Substitutions in a nanobody designed against ClpS

Our target is the ATP-dependent Clp protease adapter protein ClpS, from Pseudomonadota.

Here is its sequence: MPDEPPVPPVKPPTQPARDGGAGGAVVAERKAQRVKPPSLYQVVLLNDDYTPMEFVVMVLQHYFQRDLETATHIMLKIHHEGRGVCGVYPKDVAATKVELVLAAARRDGHPLQCIMEAA

And here is the starting nanobody, numbered sequentially along the chain: EVQLVESGGGVVQPGGSLRLSCAASGFSVGIAFMSWVRQAPGKGPEWVSRIFSSSGSTYYADSVKGRFTISRDNSKNTLYLQMNSLRPEDTALYYCARWTLKGFLIPSSSQGTLVTVSS

Here is the predicted structure of the unmutated complex.
Amino acid sequence: MPDEPPVPPVKPPTQPARDGGAGGAVVAERKAQRVKPPSLYQVVLLNDDYTPMEFVVMVLQHYFQRDLETATHIMLKIHHEGRGVCGVYPKDVAATKVELVLAAARRDGHPLQCIMEAA
Amino acid sequence: EVQLVESGGGVVQPGGSLRLSCAASGFSVGIAFMSWVRQAPGKGPEWVSRIFSSSGSTYYADSVKGRFTISRDNSKNTLYLQMNSLRPEDTALYYCARWTLKGFLIPSSSQGTLVTVSS
């Protein structure tokens, strides 16, 4: 919630759970060969020490069509949890949004990290 | 180049008032997420107050609620902290800060402004 007071830095790192692949090498290769690409991807912004909060709000409004309240909420989620989902899109759209966000960040001198993940 | 120049500190008796100013350059306080932070002698930094850029919403640490008021004048690109009913425990070096995703950014050139409340 936006009324939470800021604290000096340091959240514990958040690590997503990872499953290992399937069993032995032959089984793993068969599973990898049969895997269909996901139809939808989520675009995710990651925390950093230098990107201004207002830049992230602008990114969410401009590139992800979020209204101010929602953009601020997602930005605060990135601040508190280390990451925030900006939206879910087909692969080509997600990739384009990642490229546009990274270009905008670097143009303004910010180290903001933006990735895409299967939804 | 981002600069924040704090002023308005001084020595006051308990129950007195002061208004701190923070003149900003290199960015607009009207769109930024800004805070006042203080550091008492021998203690770590303590968040005091925050103003959200677009909504104008203000937030305060419990220790200062009802006594301090954060505000801004966008035409002067300046952030203010009105401090009323000052107490000895408010004695500290006060800085303004710009929020980043992980925390505060105080330019290395910032000297802060000293508030001393003595009885």

Every structure and every effect on binding that follows is a computed prediction, and none has been measured.

We begin with R50W, and the sequence containing it is predicted to bind ClpS about as tightly as the start. The binder's Arg50 hydrogen-bonds to the backbone of target Pro2 and Glu4, whereas tryptophan rests against target Pro6, Pro8 and Met53. Polar contacts seem to be traded for nonpolar ones of similar worth. The starting design remains the incumbent, our best so far.

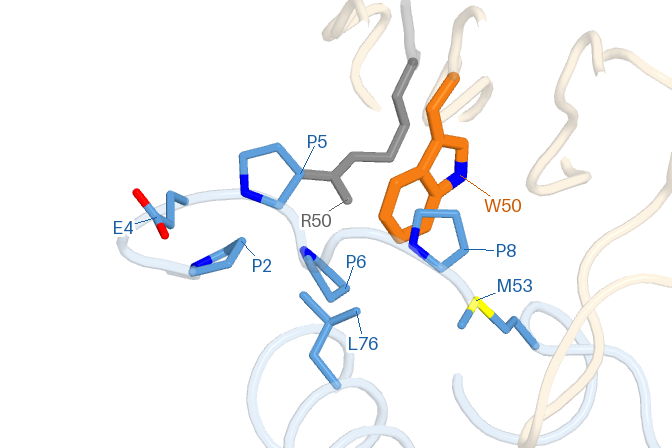
R50W with target Pro2, Glu4, Pro6, Pro8 and Met53, showing the old side chain in gray, the new one in orange and target residues in blue. In every panel, a dashed line is a polar contact in that particular model; some don't hold up in repeat predictions, and the text doesn't count them.

Next is K102G, whose modelled complex is tighter than the incumbent's. The binder's Lys102 lies against target Asn47, Asp48 and Asp49. Glycine gives up that packing, keeps the backbone-to-backbone hydrogen bond with Asp48 and adds one from its backbone to Asn47. You might expect two aspartates to welcome a lysine, but backbone fit appears to matter more here. This mutant becomes the incumbent.

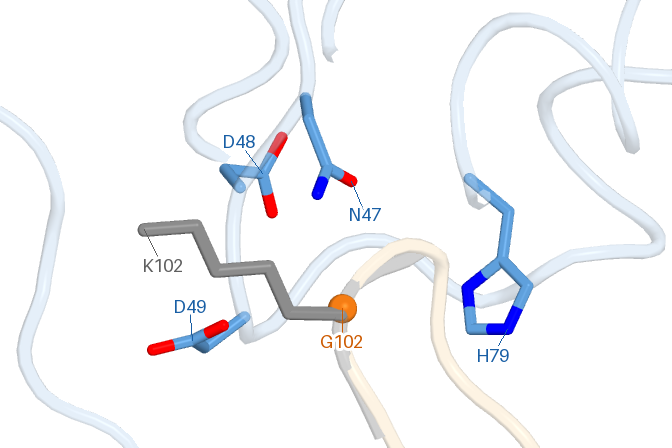
K102G beside target Asn47, Asp48, Asp49 and His79.

If we make I31T and F52T together, binding is expected to be severely compromised. Binder residue 31 only grazes target Glu54, before and after. The binder's Phe52, which in the incumbent leans on target Leu76, becomes a threonine with no lasting partner. That is the visible loss, but we cannot assign the damage to either substitution alone.

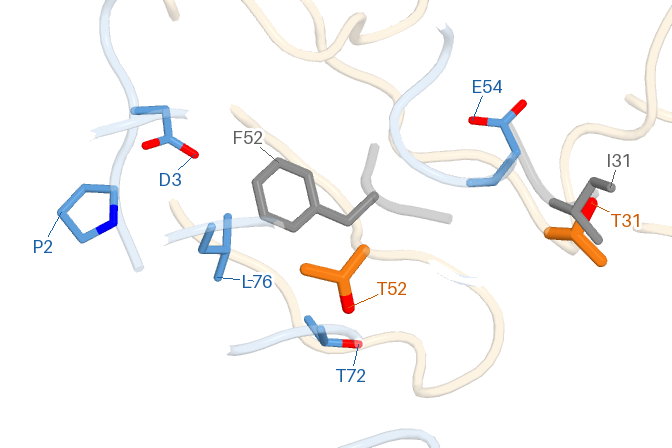
I31T and F52T with target Glu54, Thr72 and Leu76.

The modelled complex suggests that T100W greatly loosens binding. The binder's Thr100, in the third hypervariable loop, fits against target Asp49, Tyr50 and Thr51 and hydrogen-bonds to the Asp49 backbone. Tryptophan's contacts slide one residue along, to Tyr50, Thr51 and Pro52, with the hydrogen bond now going to the Tyr50 backbone. Binder Gly102 also loses its bond to target Asn47, so the large ring probably unsettles the loop.

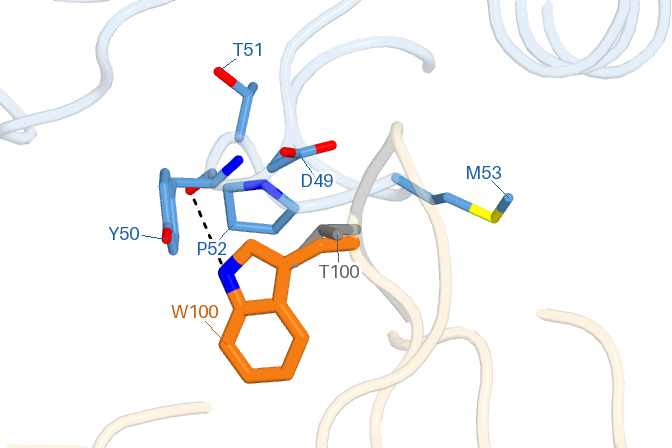
T100W against the target stretch from Asp49 to Met53.

Now we evaluate R98Q with G102D, a pair predicted to hurt binding badly. In the incumbent, binder Arg98 touches target Pro52 and forms a salt bridge with Glu54, while binder Gly102 bonds to target Asn47 and Asp48. The mutant cannot be placed reliably on ClpS. Removing the positive charge could be responsible, as could bringing an aspartate close to the target's own aspartates.

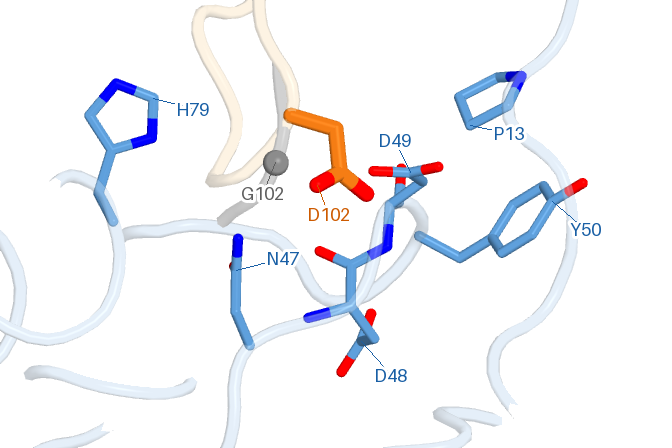
G102D, with the mutant laid onto the earlier design's pose, near target Asn47, Asp48 and Asp49.

The sequence containing I31K is predicted to bind more loosely. Like the isoleucine it replaces, the binder's new lysine only brushes target Glu54, and no salt bridge appears despite the opposite charges. The nanobody shifts on the target, but the local contacts do not explain the loss.

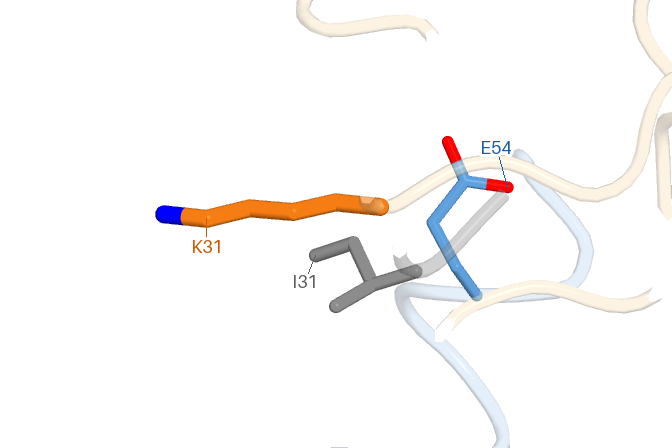
I31K near target Glu54.

With S28T and L105T together, the computed complex is tighter than the incumbent's. Neither binder position holds a consistent contact with ClpS, before or after. Elsewhere, binder Thr100 gains packing against target Pro52, so the benefit may come indirectly, through the way the loop sits. We cannot say which substitution matters, and both join K102G in the new incumbent.

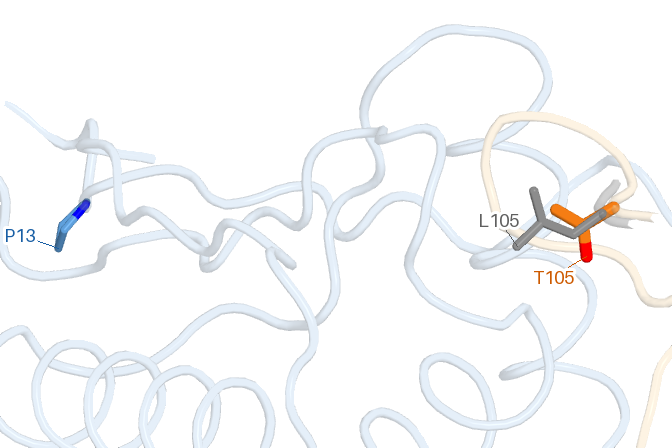
L105T with target Pro13.

Make A32N, and binding is expected to suffer greatly. The binder's Ala32 makes only glancing contact with target Glu54, and with asparagine there the prediction settles on no trustworthy arrangement of the two proteins. Perhaps a larger side chain is hard to accommodate, though we have no new contacts to check that against.

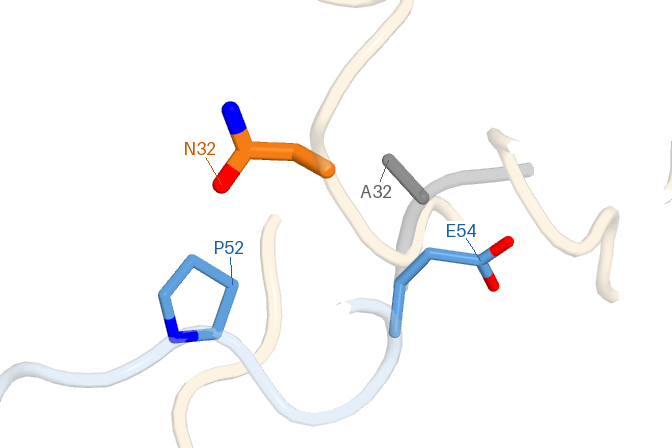
A32N with target Pro52 and Glu54.

For F27P, the model suggests much looser binding. The binder's Phe27 skims target Glu54, and proline loses even that, although the backbone of binder Ile31 gains a hydrogen bond to the same glutamate. These small changes hardly explain the outcome. A phenylalanine here often supports a nanobody's first hypervariable loop, so proline may be distorting the binder itself.

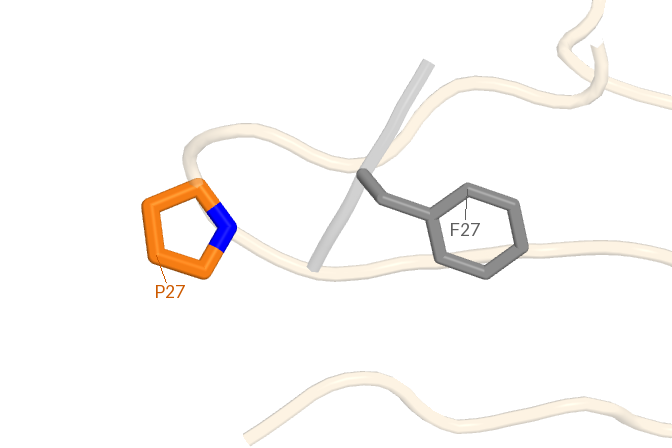
F27P, with the old binder laid onto the new pose and no target residue close enough to draw.

We next evaluate A32T, which sharply hurts predicted binding. The binder's threonine presses against target Glu54, where alanine scarcely reaches it. More contact, then, need not mean a better interface. Taken with the asparagine mutant, this suggests that position 32 needs to stay small.

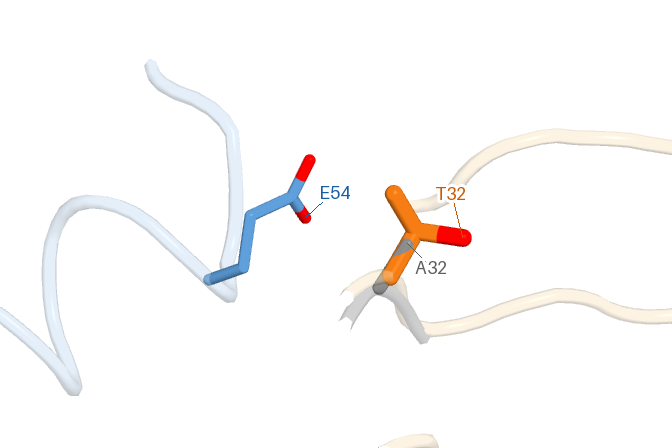
A32T beside target Glu54.

The sequence containing L101Y is predicted to bind far more loosely. The binder's Leu101 nestles among target Asn47, Asp48, Val56, Met75 and Ile78, while its backbone hydrogen-bonds to His79 and to the backbone of Thr51. With tyrosine, no dependable complex emerges. The likely reading is that this largely hydrophobic pocket suits leucine and cannot take a longer, rigid ring with a polar tip.

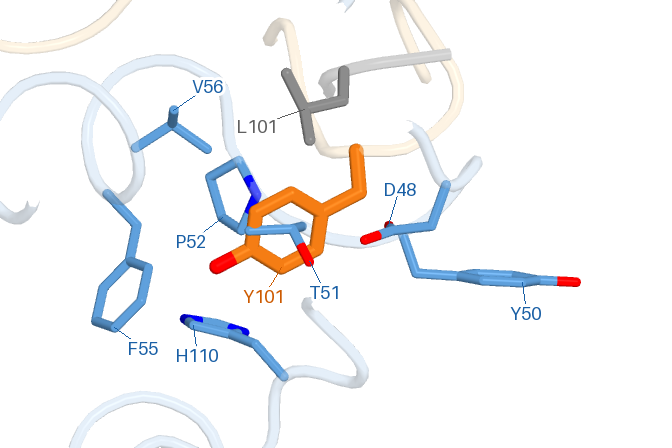
L101Y, with the mutant laid onto the earlier design's pose, among target Asp48, Thr51, Phe55, Val56 and His110.

The modelled complex of the G102H mutant is much less tight than the incumbent's. The binder's histidine keeps glycine's backbone bonds to target Asn47 and Asp48, and adds packing and a hydrogen bond with Asp49. Meanwhile, binder Thr100 loses touch with target Pro52. As with lysine, a side chain here may cost more in loop fit than its contacts repay.

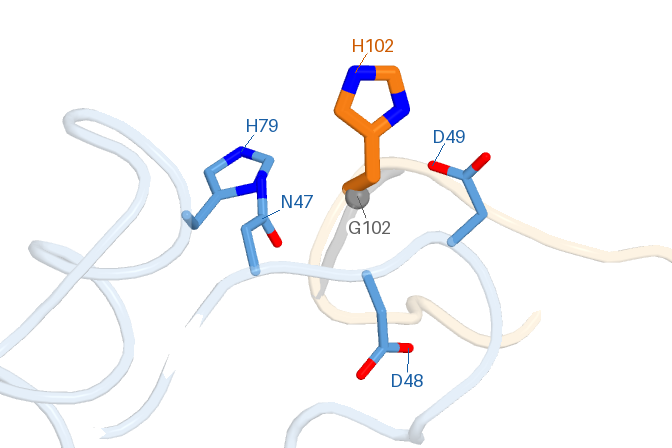
G102H beside target Asn47, Asp48, Asp49 and His79.

If we make F52E, binding is expected to improve. The binder's Phe52 rests on target Leu76, whereas glutamate only lightly meets Thr72 and Leu76, and binder Gly102 loses its bond to target Asn47. The contacts offer no clear reason for the gain. Evidently the aromatic ring is dispensable, which cautions us against blaming its loss alone for the I31T and F52T result. We carry F52E into the incumbent.

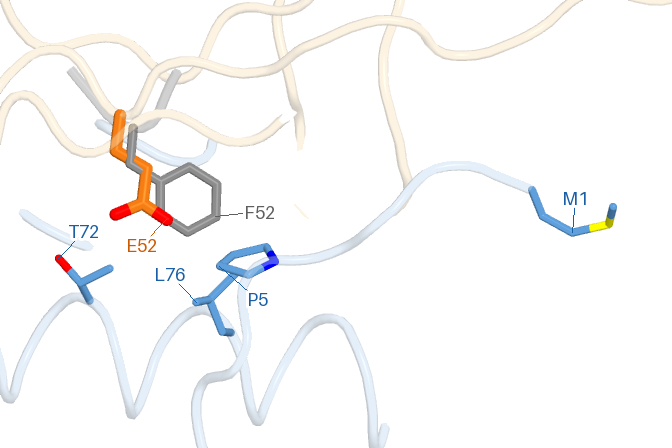
F52E with target Met1, Pro5, Thr72 and Leu76.

The modelled complex suggests that R50H with W99L loosens binding. In this incumbent, binder Arg50 forms a salt bridge with target Glu4, and histidine finds no stable partner. Leucine at binder position 99 retains tryptophan's backbone bond and packing with target Met53, but no longer reaches His79. Binder Ile31 also slips off target Glu54, while binder Gly102 regains its bond to target Asn47. Either substitution could account for the decline.

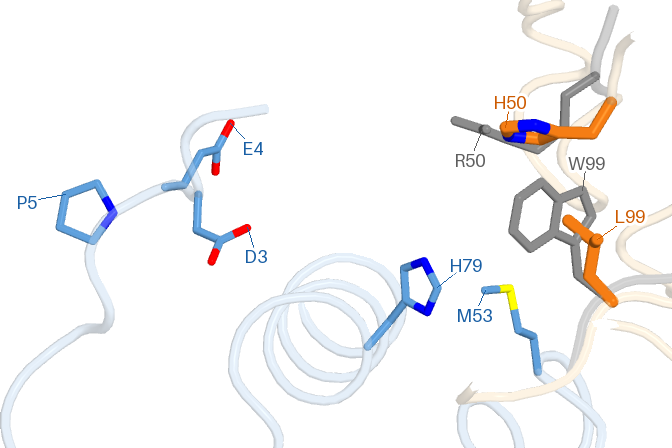
R50H and W99L with target Glu4, Met53 and His79.

We evaluate Y59V, and it neither helps nor hurts predicted binding appreciably. The binder's Tyr59 lies against target Pro6; valine lets that contact go, and the nanobody repositions. This contact with the target's N-terminal segment seems to be worth little, and the incumbent stays.

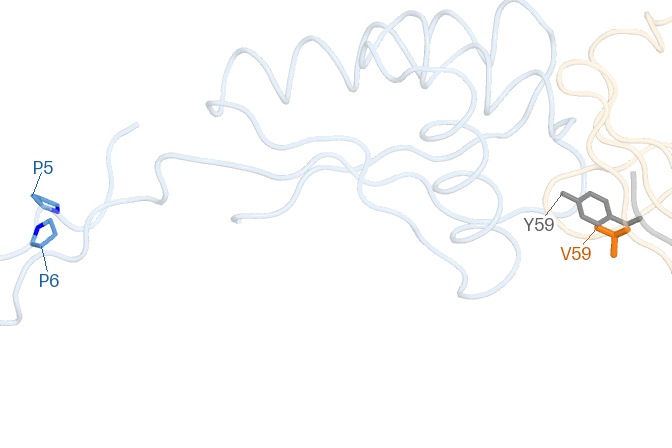
Y59V near target Pro5 and Pro6.

The sequence containing A32K is predicted to bind far more loosely. Where the binder's alanine hardly meets target Glu54, lysine packs against it and forms a salt bridge. But the nanobody moves: its Arg98 loses both its own bridge to Glu54 and its contact with target Pro52, and its Ile31 comes away from Glu54. Binder Gly102 recovers the bond to target Asn47. The new salt bridge appears to displace a more valuable arrangement, and again a larger residue at position 32 fares poorly.

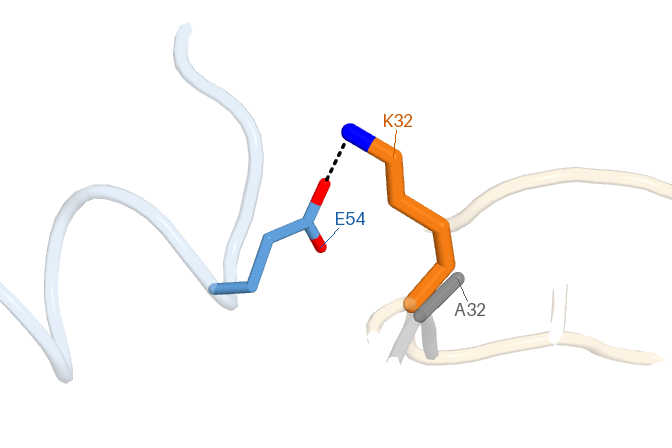
A32K beside target Glu54, with the old binder laid onto the new pose.

The best design overall therefore carries S28T, F52E, K102G and L105T. It is predicted to bind far better than the start, and its interface is modelled with confidence.

Here is its sequence: EVQLVESGGGVVQPGGSLRLSCAASGFTVGIAFMSWVRQAPGKGPEWVSRIESSSGSTYYADSVKGRFTISRDNSKNTLYLQMNSLRPEDTALYYCARWTLGGFTIPSSSQGTLVTVSS

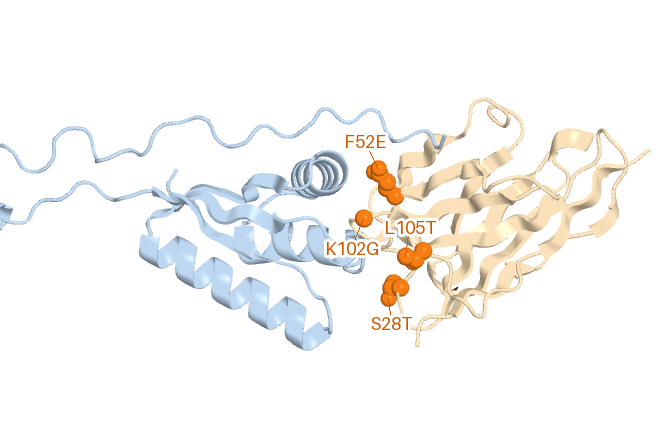
The whole final complex, with ClpS in pale blue, the nanobody in pale orange and the side chains that differ from the start as orange spheres.

So what does ClpS want from a binder? The predictions favor an interface carried by binder residues 98 to 102, held by backbone hydrogen bonds to target Asp48, Thr51 and Met53. Within that loop, they favor a positive Arg98 facing target Glu54, a large Trp99 spanning target Met53 and His79, a compact Thr100, an aliphatic Leu101 in the hydrophobic pocket, and glycine at 102. The cases for Arg98 and Trp99 are less certain, since each is changed only as part of a pair.

Around the loop, the favored design keeps the binder's aromatic Phe33 against target Met53, Val57 and Met75, although no mutant tests it. The predictions prefer alanine at binder position 32, phenylalanine over proline at 27, glutamate over phenylalanine at 52, and the threonines at 28 and 105 taken together. Positions 50 and 59, which face the target's N-terminal segment, each tolerate a quite different side chain.

What the predictions disfavor is added bulk at binder positions 32, 100, 101 and 102, and lysine at 31 or 32, even with the target's Glu54 nearby. On this target, an extra contact seems to count for little if it disturbs the seating of the main binding loop.